# An antibody Fv against a DUF2288 protein

The target was a DUF2288 domain-containing protein from Polyangiaceae: MREQLAKTLGEVFWTDLRAHAVRDGVILVAADLDLLDVGEAIAANDAAKVQAWIAAGKLTKPTAEDLARWPLQLDLRFLSLVVAPFVLVRRPASPPPS

The starting antibody Fv was: VH: QVQLQESGPGLVKPSQTLSLTCSFSGFPNPSDWDIIGWIRQPSGKGLEWLAHIRLDGRTRYNPSLKSRLTISKDTSKNQVSLKITSVTAADTAVYFCAHTLYYSAYFDYWGQGTLVTVSS VL: DIQMTQSTSSLSASVGDRVTITCRASQSIDNLLNWYQQKPGKAVKLLIYYASRLYSGVPSRFSGSGSGTDYTLTISSLQQEDFATYFCQQMYDYPYTFGQGTKLEIK

Structure prediction before any mutation:
Amino acid sequence: MREQLAKTLGEVFWTDLRAHAVRDGVILVAADLDLLDVGEAIAANDAAKVQAWIAAGKLTKPTAEDLARWPLQLDLRFLSLVVAPFVLVRRPASPPPS
Amino acid sequence: QVQLQESGPGLVKPSQTLSLTCSFSGFPNPSDWDIIGWIRQPSGKGLEWLAHIRLDGRTRYNPSLKSRLTISKDTSKNQVSLKITSVTAADTAVYFCAHTLYYSAYFDYWGQGTLVTVSS
Amino acid sequence: DIQMTQSTSSLSASVGDRVTITCRASQSIDNLLNWYQQKPGKAVKLLIYYASRLYSGVPSRFSGSGSGTDYTLTISSLQQEDFATYFCQQMYDYPYTFGQGTKLEIK
């Protein structure tokens, strides 16, 4: 399980995430969590772990502001992990003012 | 234990508005990640997804019915409501509510369904 | 809209039989395919999610397979309680759509 998930770990651009976001398939993961740990829990249907992370604010959904902003940041890279049908995405660091 | 219960009028006259309510309980932590949807089944026919609402408020509608549908929630009562305007005999069906999570791609819990008949 | 087709609307079988039910999507759906069981007057039950994953509490005689556009539900040894209508459903894209159903009847 973990090894298969790890093969999908990588950096992508917004254009690679857009279709997932349209169908509510993007999950944002806090910087202090390991994407693979979260991916394993979601893939295993581990409701207790996922609910605990949600309650701690460590898992979130893209906001309307995120969805308006990210398409305009053409060079922004997202660390992502595919846990089909979802994509786990590390919330990108605040970009410097352009 | 998660439970969903539909309630509705049973009989509605053509051109009126059909109002349905789904009451849900037993979620260990109801959250903005829970999603309640409505699915209907005309007699002897297949299932048709109508709409859903995320408990954070975002809604989705079947485009074929979008102009006649309104889905809403009342989280203080653990209820989701569906309204269908301008009903016709084609709206006669068993109406189900069902649950999913934002991070799940399946309806895990369904109500028993409630029959609504549209007849003059 | 993604059309889901169950080519067989009714299927007769006996207790103990191996039964397969097929479902075809009008486009690839990335294994976002669920199987449900419906009995009259009862809540619909989820059996299989994500094409092949057995939902908690579902007997192991149920299995799912397939990919792309073609999916199969298999009941390895049919029991009396398995006589019901079975629906496939995609959750790849809106609107979510269901197959027309396959009614499994006693031979």

The site combined target D24 and K61, which carry opposite charges, a nonpolar patch around I27, V50, I54 and L59, and a flank including N45, P85 and F86. Binder residues are labelled heavy or light, and all others belong to the target. Numbering runs sequentially along each chain.

Every structure, and every gain, loss or tie, was computed rather than measured.

## Heavy-chain loops around D24 and K61

Round 1 changed heavy P to E at position 28, W to D at 33 and Y to I at 102. With these present, the predicted hold loosened greatly. Heavy P28 had only grazed Q51, but heavy W33 had covered I27, I54 and L59 through K61, while heavy Y102 lay against D24, V26, I27 and K61. The variant had no reliable pose, plausibly because both rings were gone.

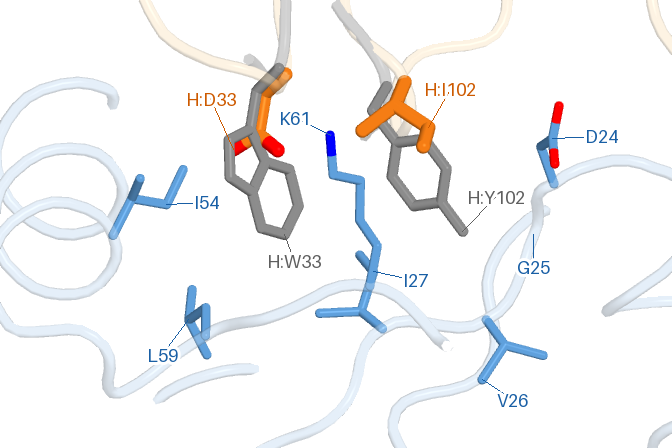
Heavy Y to I at 102 and W to D at 33 are overlaid on the earlier pose near D24, I27, I54 and K61, with old side chains gray, new ones orange and target residues blue. In every panel, a dashed line is a polar contact in that particular model; the discussion ignores those that don't recur across predictions.

Round 2 changed heavy D to E at position 56, heavy S to T at 104 and light Y to S at 94. Against the running best, still the start, it likely lost heavily on binding. Heavy D56 had formed a salt bridge with K61, heavy S104 had brushed F86, and light Y94 had hydrogen-bonded to D24. The variant could not be placed confidently, leaving the cause unresolved.

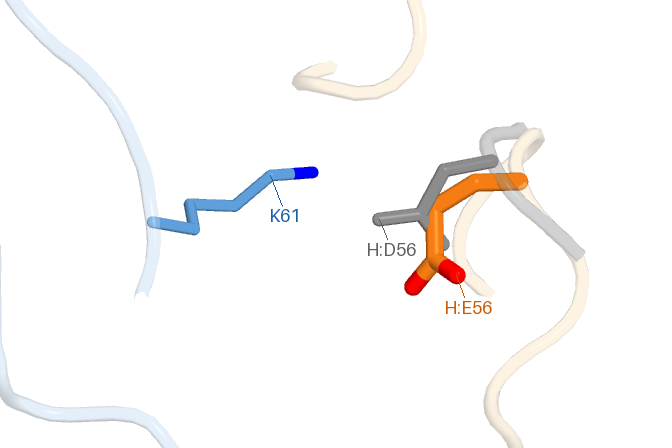
Heavy D to E at 56 is shown beside target K61.

Round 3 changed heavy Y to H at position 102 and light Y to F at both 50 and 94. Once these were introduced, the modelled interaction weakened. Heavy H102 hydrogen-bonded to the backbone of D24 instead of V26 and no longer covered V26 or I27. Light F94 traded its D24 hydrogen bond for contact with R23, while light F50 stayed peripheral. The salt bridge from heavy R54 to D24 also disappeared, so several losses may have contributed.

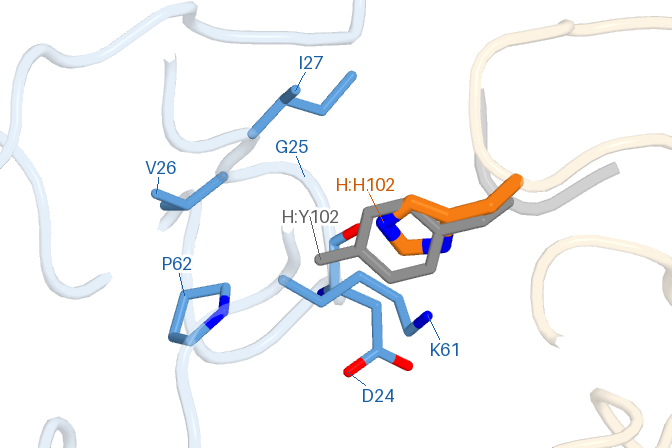
Heavy Y to H at 102 is shown with target D24, V26, I27 and K61.

Round 4 changed heavy W to L at position 33, heavy R to K at 58 and light Y to R at 94. With these in place, the predicted grip slackened sharply, and no dependable pose emerged. Heavy R58 and light Y94 had both engaged D24, and leucine may have been too small to replace tryptophan's broad face.

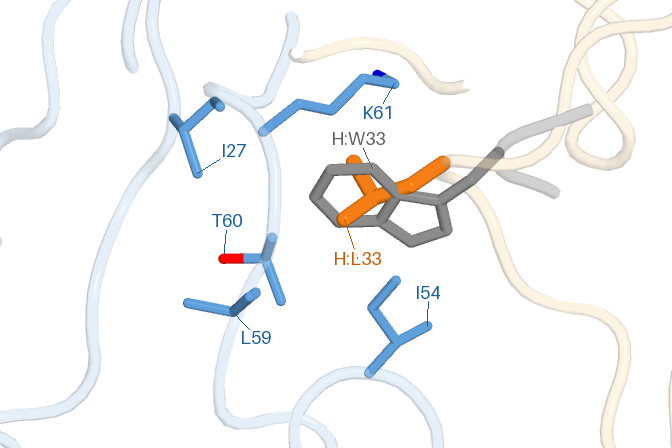
Heavy W to L at 33 is shown with target I27, I54, L59 and K61.

Round 5 changed only heavy W to Y at position 33. Against the running best, it likely lost by a wide margin. Even another aromatic residue gave no trustworthy pose, suggesting that the surface around I54 and L59 needed the size and shape of tryptophan's fused rings.

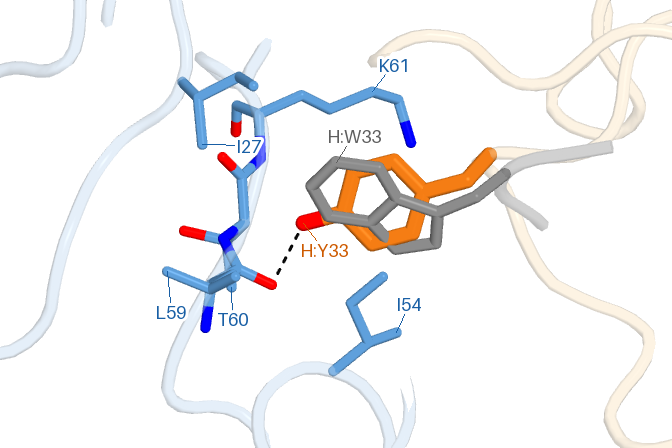
Heavy W to Y at 33 is shown with target I54, L59, T60 and K61.

## The light chain near P85 and R23

Round 6 changed light L to V at position 32. Once it was introduced, the computed interaction strengthened greatly, making this the running best. Both side chains rested on P85, and heavy W33 lost contact with I27, so the contacts did not explain the gain. The shorter valine perhaps let the surfaces settle together more easily.

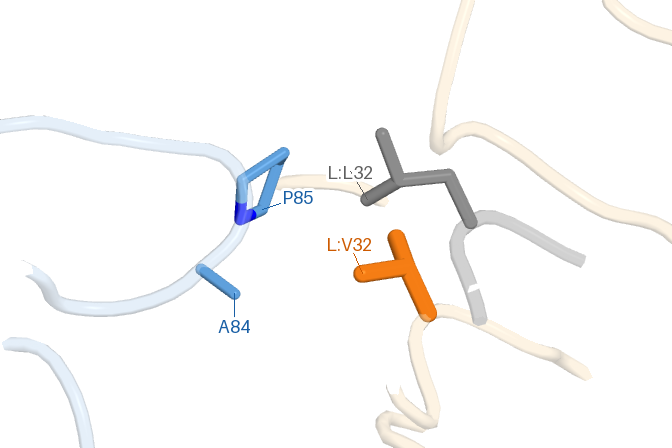
Light L to V at 32 is shown beside target A84 and P85.

Round 7 changed light Y to E at position 94. With glutamate present, the predicted hold stayed about the same, and tyrosine was kept. In the running best, that tyrosine now leaned on R23, as did its replacement. Heavy R60 lost its salt bridge to D24 without evident net cost.

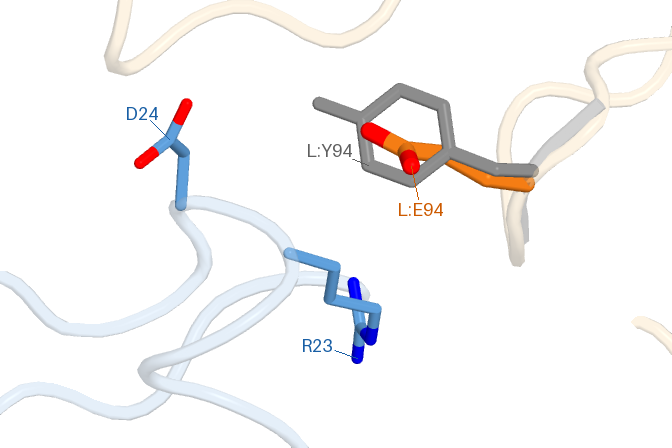
Light Y to E at 94 is shown beside target R23 and D24.

## Heavy CDR3 over V26 and I27

Round 8 changed heavy Y to M at position 102, heavy Y to S at 103 and light Y to E at 94. Against the running best, it likely lost badly on binding. Heavy M102 still met D24 and K61 but gave up V26 and I27, and heavy S103 only skimmed the patch where tyrosine had covered V50 and I54. Since light E94 alone had been neutral, the heavy-chain substitutions were the likelier cause.

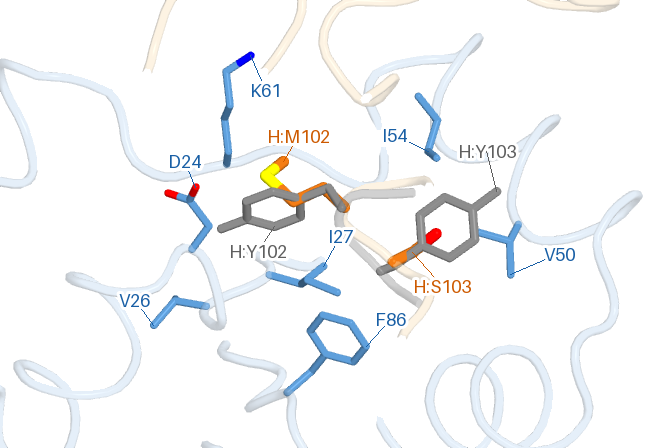
Heavy Y to M at 102 and Y to S at 103 are shown with target V26, I27, V50 and I54.

Round 9 changed heavy R to N at position 60, heavy Y to R at 102 and light Y to E at 92. Once these were made, the modelled interaction weakened severely. Heavy N60 let go of V22 and D24, while light E92 remained marginal. Heavy R102 gained a salt bridge to D24 but left V26 and I27 and brought positive charge near K61, which lost its pairing with heavy D56. Repulsion may have compounded the lost packing.

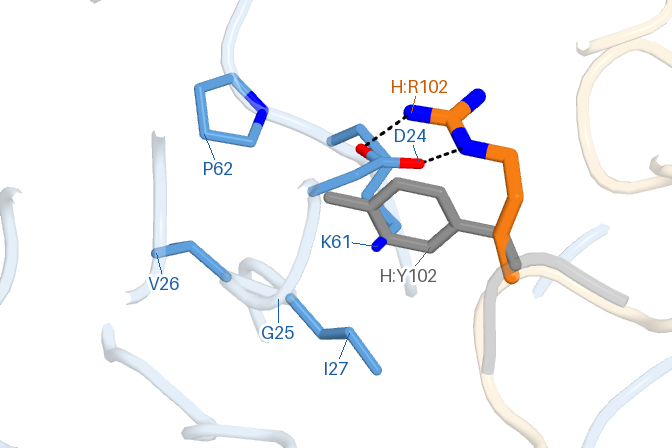
Heavy Y to R at 102 is shown with target D24, V26, I27 and K61.

Round 10 changed only heavy Y to L at position 102. With leucine present, the predicted hold loosened. It kept contact with K61 but lost the packing on D24, V26 and I27 and the hydrogen bond to the V26 backbone. Hydrophobicity alone apparently could not replace a long ring with a polar tip.

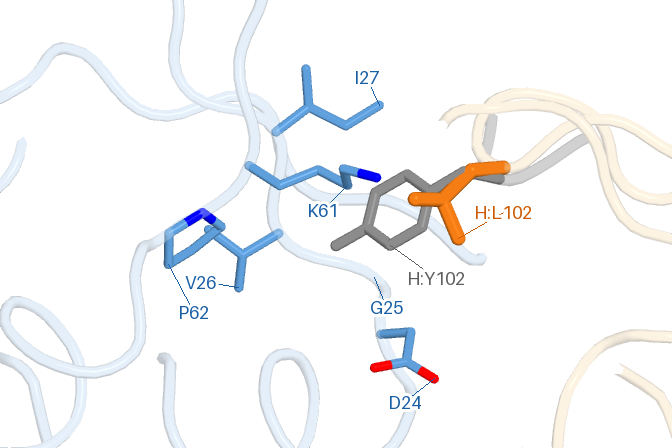
Heavy Y to L at 102 is shown with target D24, V26, I27 and K61.

## Heavy CDR2 beside V22 and D24

Round 11 changed heavy R to L at position 58. Against the running best, it likely tied on binding and was not retained. A salt bridge to D24 became a glancing contact, perhaps affordable because heavy R54 and heavy R60 still paired with that carboxylate.

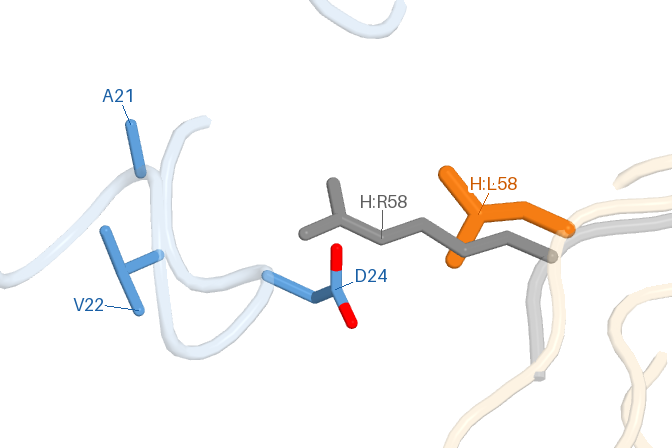
Heavy R to L at 58 is shown with target A21, V22 and D24.

Round 12 changed heavy R to I at position 60, light Y to T at 50 and light R to S at 53. Once these were introduced, the computed interaction persisted much as before, and the running best stood. Heavy I60 lost the bonds to D24 and the V22 backbone, light S53 lost the bond to the A43 backbone, and light T50 gave up faint contacts. These bonds may have added little, as often happens where water competes for polar groups.

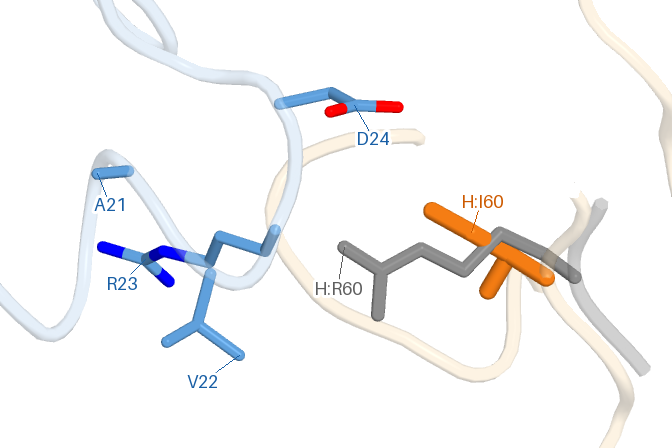
Heavy R to I at 60 is shown with target V22, R23 and D24.

Round 13 changed heavy R to H at position 60, light Y to K at 50 and light D to G at 93. With these present, the predicted grip held about steady, and none was carried forward. Heavy H60 hydrogen-bonded to D24 in place of the salt bridge, light K50 remained marginal, and light G93 lost a slight touch on R23. Arginine at heavy 60 again appeared dispensable.

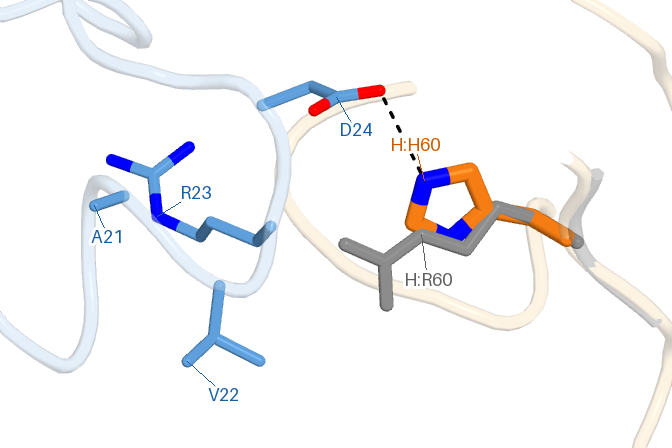
Heavy R to H at 60 is shown with target V22, R23 and D24.

## Heavy CDR3 around N45, Q51 and F86

Round 14 changed heavy Y to F at position 106. Against the running best, it likely won on binding, and took its place. Removing the hydroxyl turned a hydrogen bond with N45 into ring packing. That bond may not have repaid the cost of stripping water from the hydroxyl.

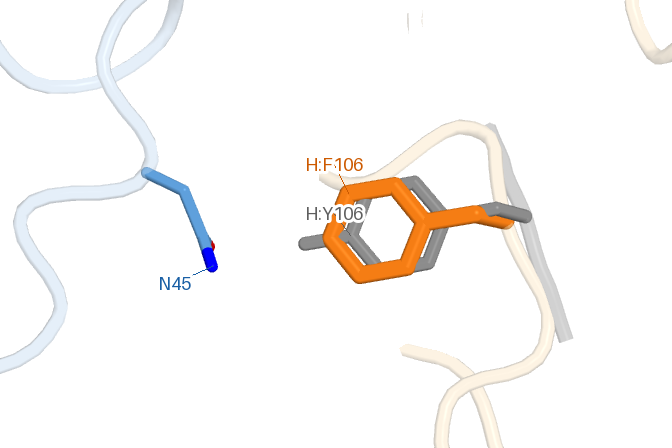
Heavy Y to F at 106 is shown beside target N45.

Round 15 changed heavy R to K at position 58, Y to I at 103 and S to Y at 104. Once these were in, the modelled interaction weakened greatly. Heavy K58 kept the D24 salt bridge but lost a bond to the V22 backbone, and heavy Y104 gained one to N45. Heavy I103 met I27, I42 and V50, abandoning I54 and a hydrogen bond to Q51. The missing ring or added bulk next door could have been responsible.

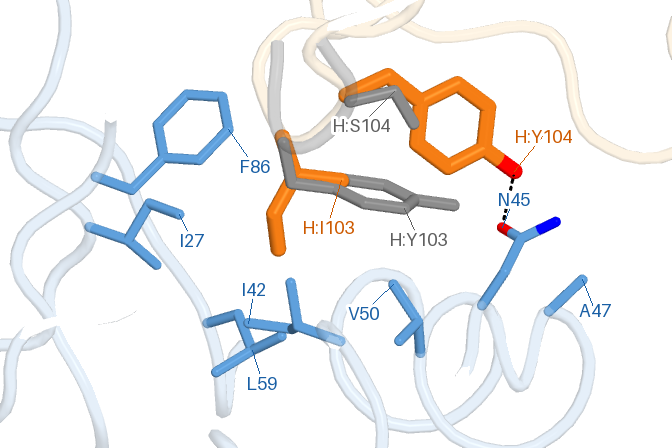
Heavy Y to I at 103 and S to Y at 104 are shown with target I27, I42, N45 and V50.

Round 16 changed heavy R to V at position 60, heavy A to R at 105 and light Y to F at 92. With these present, the predicted hold tightened, and all three joined the running best. Heavy A105 had rested on P85 and F86; arginine kept F86 and hydrogen-bonded to the backbones of R23 and D24, whose carbonyls suit its donor groups. Light F92 settled against R23, while heavy V60 surrendered the bonds to V22 and D24. The new contacts plausibly outweighed the losses, though no substitution was tested alone.

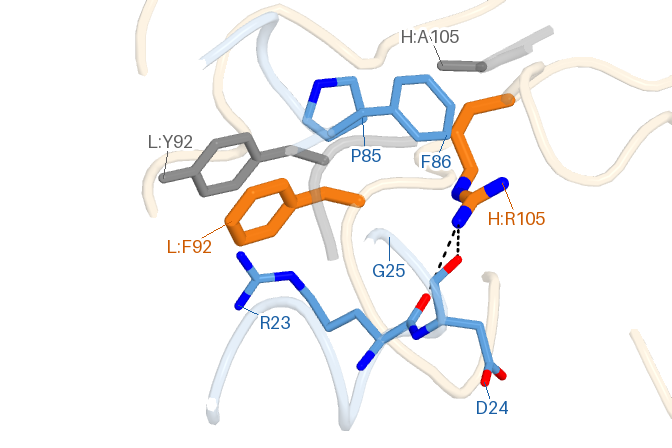
Heavy A to R at 105 and light Y to F at 92 are shown with target R23, D24, P85 and F86.

Round 17 changed heavy L to S at position 101. Against the running best, it likely tied, so leucine stayed. Serine lost only a passing touch on Q51, suggesting that this side chain contributed little to the interface.

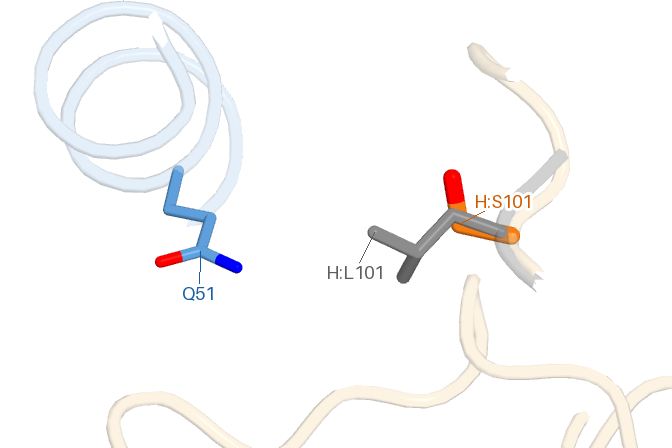
Heavy L to S at 101 is shown beside target Q51.

Round 18 changed heavy R to Q at position 105, heavy F to L at 106 and light Y to I at 94. Once these were introduced, the computed interaction weakened sharply. Heavy Q105 lay on P85 and F86 without arginine's backbone bonds, heavy L106 scarcely reached N45, and light I94 kept R23 but lost a renewed hydrogen bond to D24. These losses probably acted together.

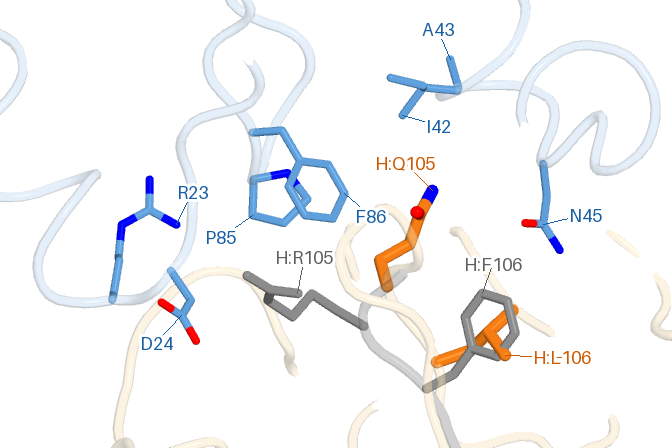
Heavy R to Q at 105 and F to L at 106 are shown with target R23, D24, N45 and F86.

## The whole interface

The overall best came from round 16 and was predicted to bind far better than the start. It carried heavy V60, R105 and F106, together with light V32 and F92.

Its sequence was: VH: QVQLQESGPGLVKPSQTLSLTCSFSGFPNPSDWDIIGWIRQPSGKGLEWLAHIRLDGRTVYNPSLKSRLTISKDTSKNQVSLKITSVTAADTAVYFCAHTLYYSRFFDYWGQGTLVTVSS VL: DIQMTQSTSSLSASVGDRVTITCRASQSIDNVLNWYQQKPGKAVKLLIYYASRLYSGVPSRFSGSGSGTDYTLTISSLQQEDFATYFCQQMFDYPYTFGQGTKLEIK

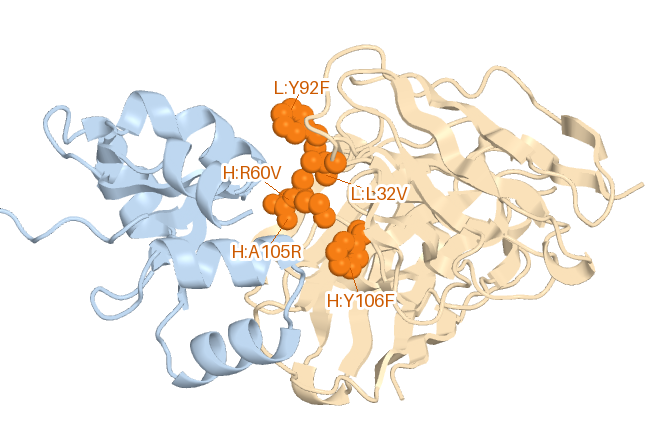
The final complex is shown with the target pale blue, the binder pale orange and side chains that differ from the start as orange spheres.

The predictions favored an aromatic core: heavy W33 over I54 and L59 through K61, heavy Y102 across I27 and the V26 backbone, and, on evidence from combined substitutions, heavy Y103 on V50 and I54. Complementary charges surrounded it, with heavy R54 and R58 facing D24 and heavy D32 and D56 facing K61. On the flank, they preferred compact valine at light 32 against P85 and phenylalanine at heavy 106 against N45. Heavy R105 and light F92 near R23 were favored as part of a group.

Heavy 58, 60 and 101 and light 50, 53, 93 and 94 tolerated at least some replacements. The predictions argued against replacing the core aromatics, even with other rings at heavy 33 or 102, and more tentatively against adding positive charge beside K61 or bulk at heavy 104.